# Fitting a minibinder to an RsbRD N-terminal domain

How can a small protein grip a surface that is part oily and part charged? This site mixes tryptophan, valine and proline, which invite nonpolar partners, with arginines and glutamates, which are costly to bury without polar company. The target is the RsbT co-antagonist protein RsbRD N-terminal domain-containing protein from Opitutae, possibly just one domain of it.

Target sequence: MSLNRLEQTLFSYWEKHPDELRHWQAKVAQVARDSSPPGELARSIERELWEHCVERSPHVPALRDQAGGLHRVSLLNLAEHIIRLWGSPPKPKKPASPSV

Starting binder, 88 residues: HSKASLKGFSKEEREFIKLMEGFMPAGVALAENGMLDDFIDLLARKQKPLFIKYGSEKAKKRLLKRLSPKQRKVLLEMWDRVLKKAKQ

The two are predicted to dock like this:
């Protein structure tokens, strides 16, 4: 999987802004726990990434310089990437009951 | 130094004008890719209080003087539409 320049720029931005990185890590972990199909997970995260990039573009020169990469599907590879990195499987909550 | 002065605007008005300048590269890119409606909708939702309070014709006119030709074209196309959506 390769990330385009906008996706690389966003990831680099997060590496420099730990509070935002932690926010996205927690968001991805929570969404992954909701047991959505992988394709729905990626599309949901991609929509939020798109809004995030536009909202930050006035304040983050690197994202503003990459504004030409804003496209309906331009952030999908990053969405899939962070789901793999930060998505956790649900933890066992209860022992299996007799009905299993 | 190529930008028109913000003299005559309050601190909050200047911040709004600068914020809008910062959005315009994304606005141009989205407009060029047929996604201007998406940009308009996002601004009307995410910047609603600022557009309602500071989205005056005075601010619009100053912004137009500070933007590139491509950015001016997009601002003229979007401004009233963002305001209309924000007030809904």
């Amino acid at each position: 999987m390769s990330l385009n320049r906008l996706e690389q720029t966003l990831f680099s931005y997060w590496e420099k802004h730990p509070d935002e990185l932690r926010h996205w890590q927690a968001k991805v972990a929570q969404v992954a726990r909701d047991s959505s199909p992988p394709g729905e997970l990626a599309r949901s995260i991609e929509r939020e990434l798109w809004e995030h990039c536009v909202e930050r573009s006035p304040h983050v020169p690197a994202l503003r310089d990459q504004a030409g990469g804003l496209h309906r599907v331009s952030l999908l590879n990053l969405a899939e990437h962070i789901i793999r990195l930060w998505g956790s499987p649900p933890k066992p909550k209860k022992p299996a009951s007799p009905s299993v | 130094h190529s930008k028109a002065s913000l003299k005559g605007f309050s601190k909050e008005e200047r911040e709004f004008i600068k914020l809008m300048e910062g959005f315009m590269p994304a606005g141009v890119a989205l407009a060029e890719n047929g996604m201007l409606d998406d940009f308009i909708d996002l601004l009307a939702r995410k910047q609603k209080p600022l557009f309602i309070k500071y989205g005056s014709e005075k601010a619009k006119k100053r912004l137009l003087k500070r933007l590139s030709p491509k950015q001016r074209k997009v601002l003229l196309e979007m401004w009233d539409r963002v305001l209309k959506k924000a007030k809904q």

All structures and changes in binding here come from prediction, and none from experiment. Each step is compared with the parent sequence, the best design up to that point. Changed residues always belong to the binder.

## Step 1: P25→F + A29→V

Problem: What do two larger nonpolar side chains in helix 1 achieve?

Solution: The variant comes out about level in the prediction, so the parent sequence stays. F25 lies against the target's R64 as the proline does. V29 rests on target G68, which A29 only grazes, but the added bulk brings no clear benefit.

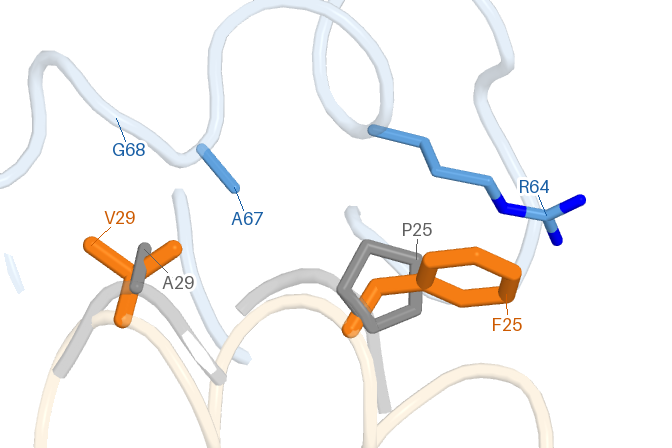
A29→V + P25→F near target R64, A67 and G68, with old side chains gray, new ones orange and target residues blue. Throughout, dashed lines are the polar contacts of just the one model drawn; only those that persist from model to model count as bonds in the text.

## Step 2: L19→H + K46→Y

Problem: How does the binder fare with a polar ring in each of helices 1 and 2?

Solution: It falls far behind in the prediction, with no reliable placement on the target. In the parent sequence, L19 covers target P58 and K46 lies against target E55. Losing either the oily cover or the positive charge could be responsible.

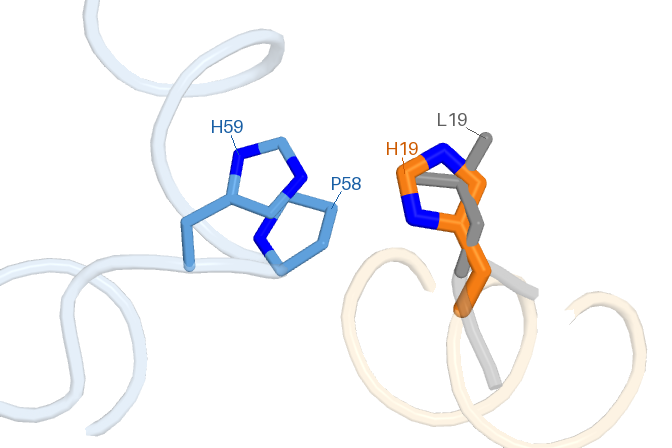
L19→H beside target P58 and H59.

## Step 3: G22→E + F23→W + A29→L + L42→E

Problem: What follows from adding two acids and enlarging two nonpolar residues?

Solution: This set ends far behind, and its docking is uncertain. F23 normally sits on target V54, E55 and P58, and L42 on W50, E51 and V54. A glutamate at 42 would bring negative charge to a largely oily patch beside another acid. The lightly touching G22 and A29 also grow, so crowding is another possibility.

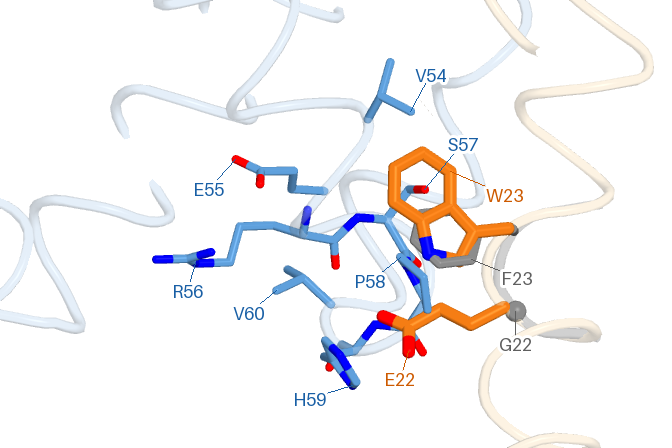
F23→W + G22→E laid onto the earlier pose, near target V54, E55, S57 and P58.

## Step 4: P25→D + N33→M + L42→R + R45→A

Problem: What happens when charges are rearranged across both helices?

Solution: The prediction puts the variant far behind and settles on no dependable complex. The changes disturb P25 on target R64, N33 on H71, L42 on the W50 and V54 patch, and the R45 salt bridge to E51. Charging position 42 is again a suspect, though nothing isolates it.

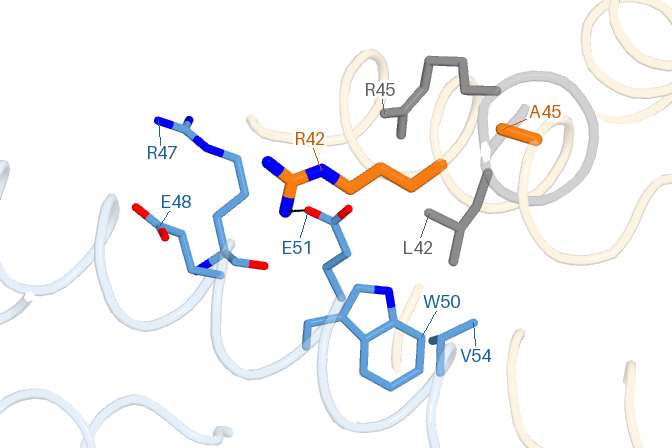
L42→R + R45→A near target R47, W50, E51 and V54.

## Step 5: L30→I + D38→E + R45→K + K46→E

Problem: How do three conservative swaps and a charge reversal add up?

Solution: Together they come out far behind, leaving the binding mode unresolved. In the parent sequence, L30 touches target W50 and L70, D38 touches W50, and R45 pairs with E51. E46 would face the target's E55, making repulsion plausible, though isoleucine's different shape may matter too.

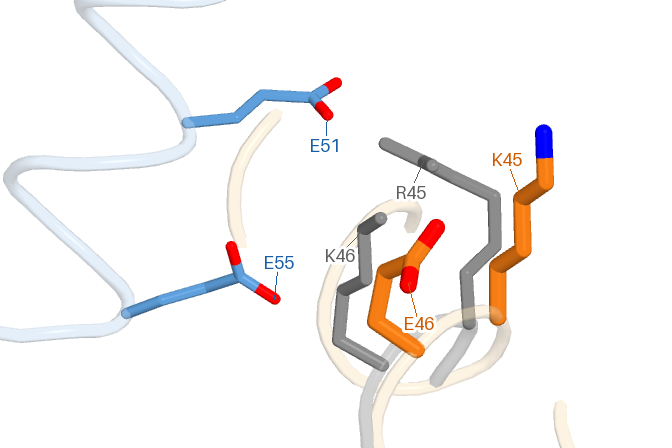
K46→E + R45→K laid onto the earlier pose, with target E51 and E55.

## Step 6: F23→M + P25→Q

Problem: What if two rings in helix 1 become flexible chains?

Solution: The design drops far behind in the prediction and has no trustworthy pose. Methionine lacks the flat face that F23 lays across target V54, E55 and P58, while glutamine replaces the proline against R64. Either could loosen the fit.

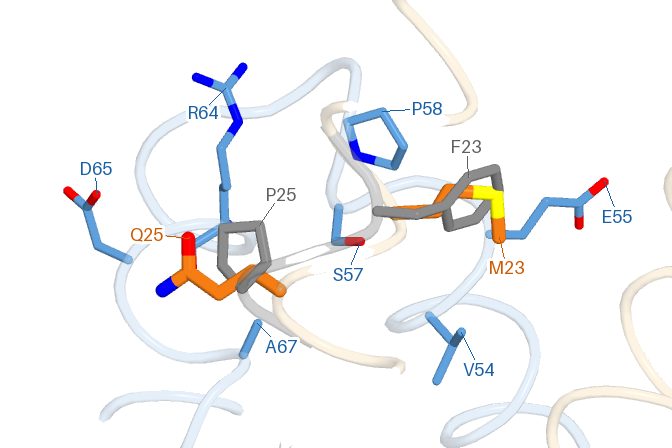
F23→M + P25→Q near target V54, E55, P58 and R64.

## Step 7: P25→K + A26→M

Problem: How does helix 1 respond to two long side chains in a row?

Solution: This pair lands far behind, with no convincing placement. K25 would bring positive charge toward target R64. A26 just brushes target S57, A67 and L70, and methionine may need more room than that space offers.

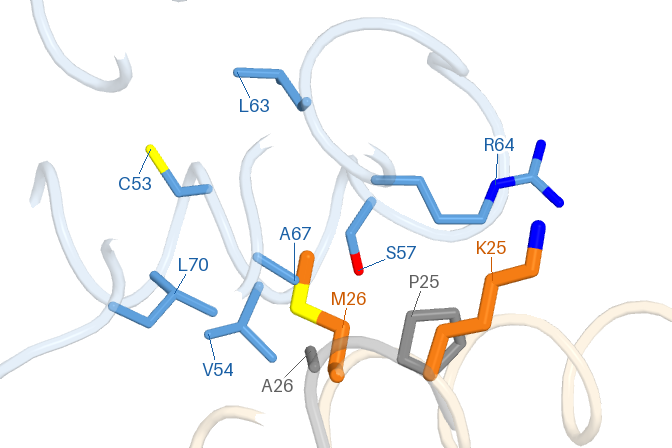
A26→M + P25→K laid onto the earlier pose, near target S57, R64, A67 and L70.

## Step 8: A26→R + R45→V

Problem: What comes of adding an arginine to helix 1 and removing one from helix 2?

Solution: Far behind is the predicted result, and the complex is uncertain. R26 would have to fit a long, charged chain where alanine skims target S57, A67 and L70. V45 also gives up the bridge to target E51, so the cause is not isolated.

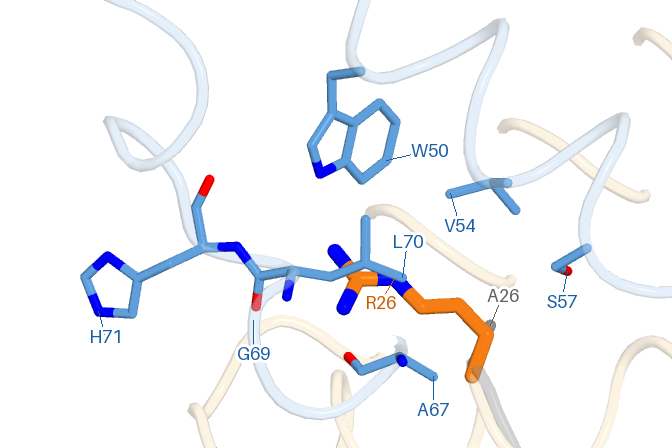
A26→R laid onto the earlier pose, near target S57, A67 and L70.

## Step 9: A26→P

Problem: What does a compact proline do at this helix 1 position?

Solution: It comes out behind in the prediction, although it still docks. P26 presses on target A67, which alanine barely reaches, so contact alone does not explain the loss. Proline lacks a backbone NH and, directly after P25, may strain the helix.

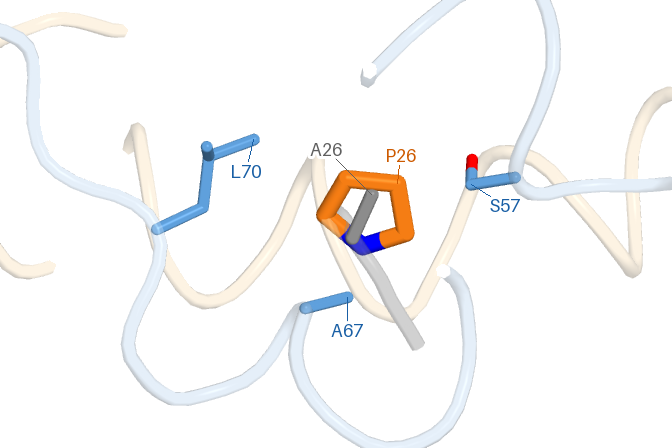
A26→P beside target S57, A67 and L70.

## Step 10: R45→M

Problem: What is the effect of an uncharged chain in place of this helix 2 arginine?

Solution: R45→M comes out ahead in the prediction and gives the new parent sequence. The salt bridge to target E51 disappears, and M45 makes no lasting contact with the target. Meanwhile, binder K46 gains a salt bridge to target E55. That pairing may suit the interface better, and the original bridge appears dispensable.

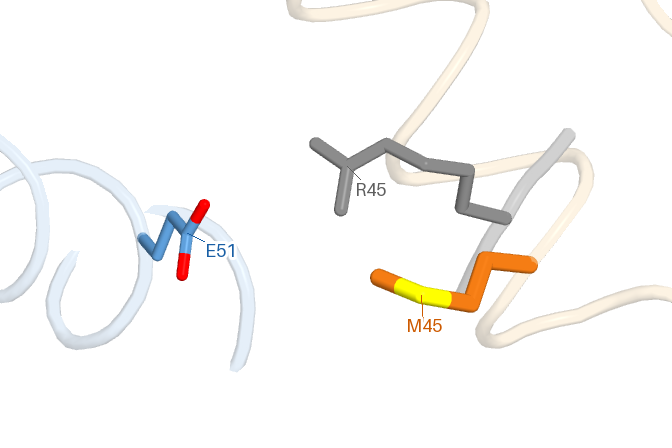
R45→M beside target E51.

## Step 11: L30→M + D38→E

Problem: What happens when one side chain in each helix gains reach?

Solution: The pair moves ahead in the prediction and is carried forward. The binder shifts: M30 touches target V54 as well as W50, and E38 lies against R47, whereas D38 lay against W50. Binder A26 now meets target C53, A29 meets W50, and the E32 backbone hydrogen-bonds to R72, while K46 slips off E55. Methionine's flexibility and an acid near arginine may both help, but their shares cannot be separated.

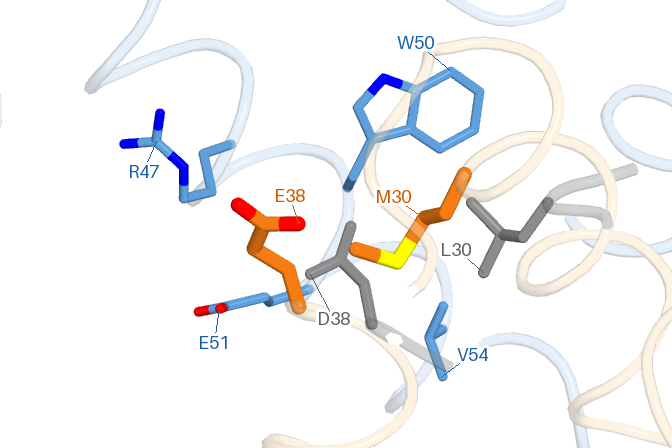
L30→M + D38→E with target R47, W50, E51 and V54.

## Step 12: G22→Q + N33→W

Problem: How does the interface take two larger residues in helix 1?

Solution: The variant trails far behind, without a credible docked structure. N33 in the parent sequence rests on target W50 and hydrogen-bonds to the V73 backbone, a role that bulky tryptophan is unlikely to copy. Q22 may also crowd target S57, P58 and R64, which glycine only skims.

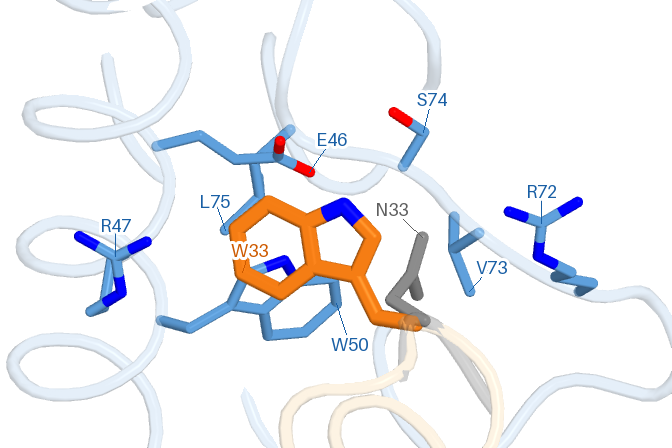
N33→W laid onto the earlier pose, near target W50, R72 and V73.

## Step 13: M35→F + D37→E + Q47→H + F51→W

Problem: What do three new rings and a longer acid in helix 2 bring?

Solution: They come out ahead in the prediction, and all four enter the parent sequence. F35 keeps methionine's contacts with target R47 and W50 and extends to R43 and E46, as suits a broad aromatic face. Binder H47 lies against target E55 and hydrogen-bonds to it, where Q47 had no steady partner. Binder F23 also gains contact with E55, while M30 leaves V54. Positions 37 and 51 stay off the target, so F35 and H47 are the likelier contributors, though neither is tested alone.

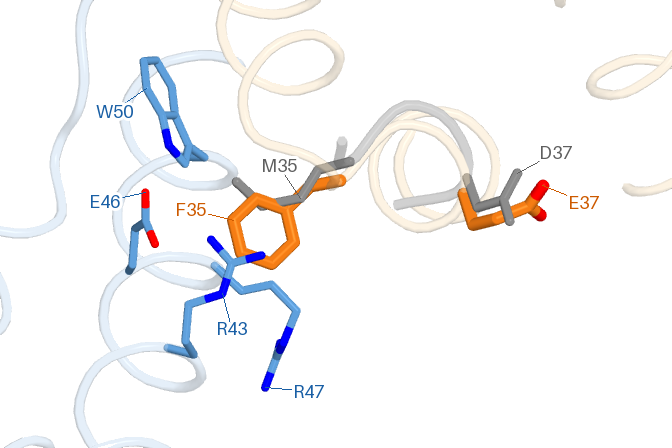
M35→F + D37→E near target R43, E46, R47 and W50.

## Step 14: M30→V + K46→E

Problem: What results from a shorter chain in helix 1 and a reversed charge in helix 2?

Solution: The prediction leaves this design far behind and cannot place it securely. Valine may not reach target W50 as M30 does. K46 now hardly touches target E55, but a glutamate there could still repel it. Step 5 has the same ambiguity.

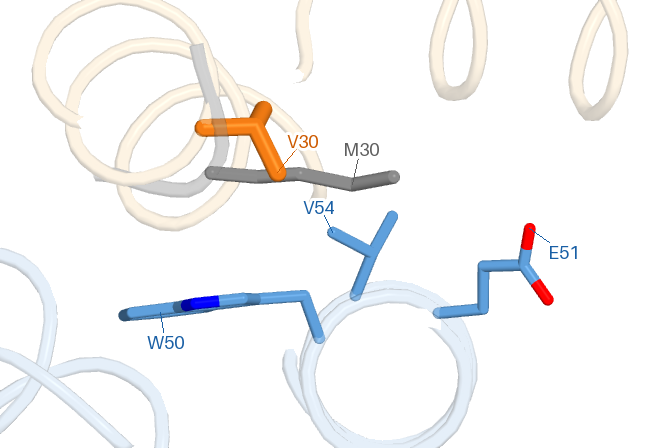
M30→V laid onto the earlier pose, near target W50, E51 and V54.

## Step 15: L19→I + G27→I

Problem: How do two isoleucines fare in helix 1?

Solution: They finish far behind, with the pose in doubt. I19 reshapes the side chain that covers target P58. G27 sits just at the edge of target V54, so a branched side chain there might push the surfaces apart.

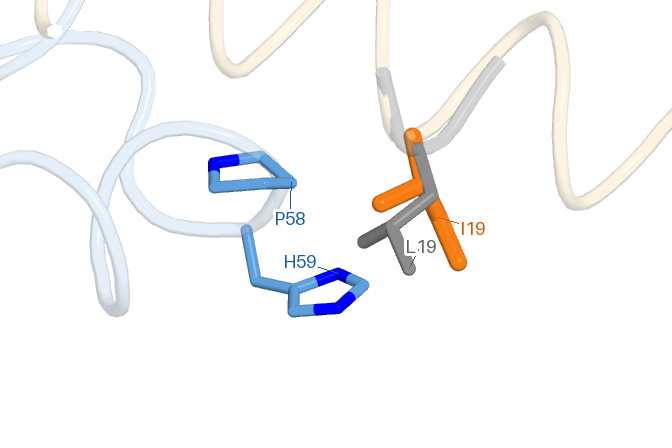
L19→I laid onto the earlier pose, beside target P58 and H59.

## Step 16: M30→S + K46→R

Problem: What does a small polar residue in helix 1 do alongside an arginine in helix 2?

Solution: The combination comes out far behind in the prediction, in a shifted pose. S30 scarcely reaches target W50, and binder A29 and N33 leave that ring for target A67 and H71. Binder F35 picks up target R72, but the E32 backbone bond to it is lost. R46 forms a salt bridge with target E51, which apparently cannot make up for uncovering the tryptophan.

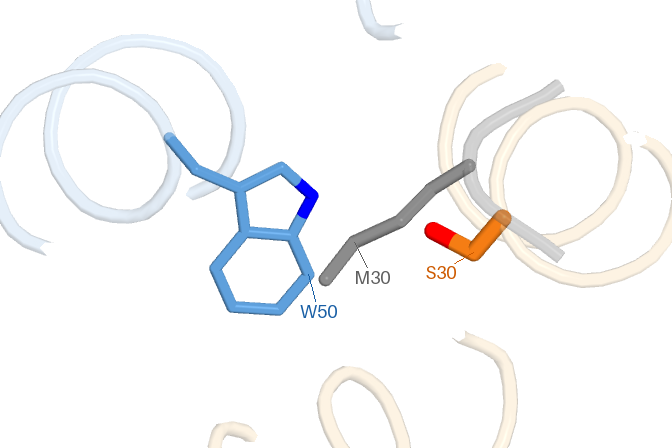
M30→S beside target W50, with the old binder laid onto the new pose.

## Step 17: F35→Y + E38→D

Problem: What do an added hydroxyl and a shorter acid change in helix 2?

Solution: The prediction has them roughly level with the parent sequence, which is retained. Y35 hydrogen-bonds to target E46 and keeps R47 and W50, but loses R43. D38 still touches target R47, yet sits close to the like-charged E51. Gains and costs may cancel, or all may be small.

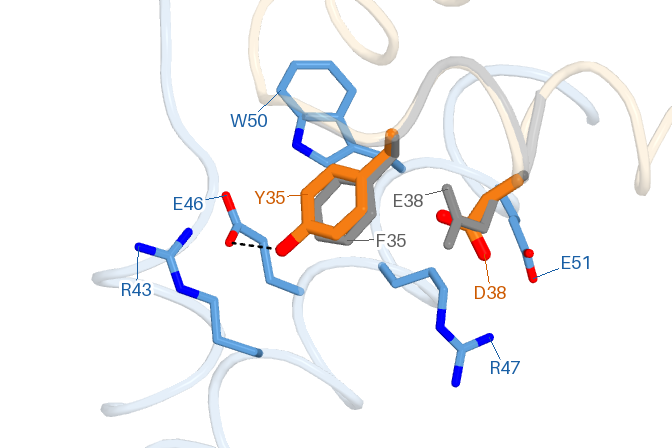
F35→Y + E38→D among target R43, E46, R47, W50 and E51.

## Step 18: G22→D + P25→V + A29→V + F35→Y

Problem: How does that tyrosine fare with three changes in helix 1?

Solution: This variant is far behind in the prediction. D22 now presses on target P58, V25 and V29 keep the contacts with R64 and W50, and Y35 again bonds to E46. These contacts do not readily explain the drop. Since Y35 and V29 each appear in level variants, suspicion leans toward the acid against P58 or the valine at 25.

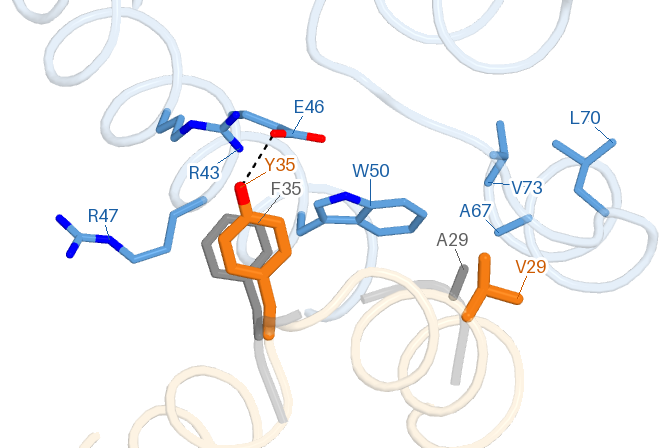
F35→Y + A29→V near target E46, R47, W50 and A67.

## What this target wants

The best design is the one from step 13, carrying L30→M + M35→F + D37→E + D38→E + R45→M + Q47→H + F51→W. It comes out far ahead of the start in the prediction, with a confidently modelled interface.

Final sequence: HSKASLKGFSKEEREFIKLMEGFMPAGVAMAENGFLEEFIDLLAMKHKPLWIKYGSEKAKKRLLKRLSPKQRKVLLEMWDRVLKKAKQ

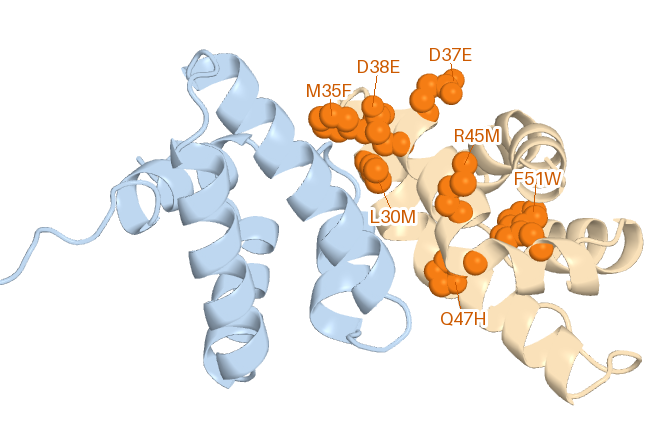
The whole final complex, with the target pale blue, the binder pale orange and side chains that differ from the start as orange spheres.

The predictions favor nonpolar cover along the target's W50, V54 and P58. Binder A29, M30 and F35 gather around W50, while F23, F39 and L42 meet V54, and L19 and F23 cover P58. Position 30 does best with a long, flexible nonpolar chain, and 35 with an aromatic ring. Small A26 fits against target C53 and V54, and P25 rests on R64.

Around this core, the predictions favor well-placed polar groups. Binder N33 hydrogen-bonds to the target's V73 backbone, the backbones of E32 and N33 bond to R72 and R43, E38 lies against R47, and H47 bonds to E55. Position 45 does better as methionine than as a salt-bridging arginine.

They disfavor proline at 26. More tentatively, because these changes come only in combinations, they argue against enlarging G22, A26 or G27, shortening M30, adding bulk at 33, charging position 42 and placing an acid at 46.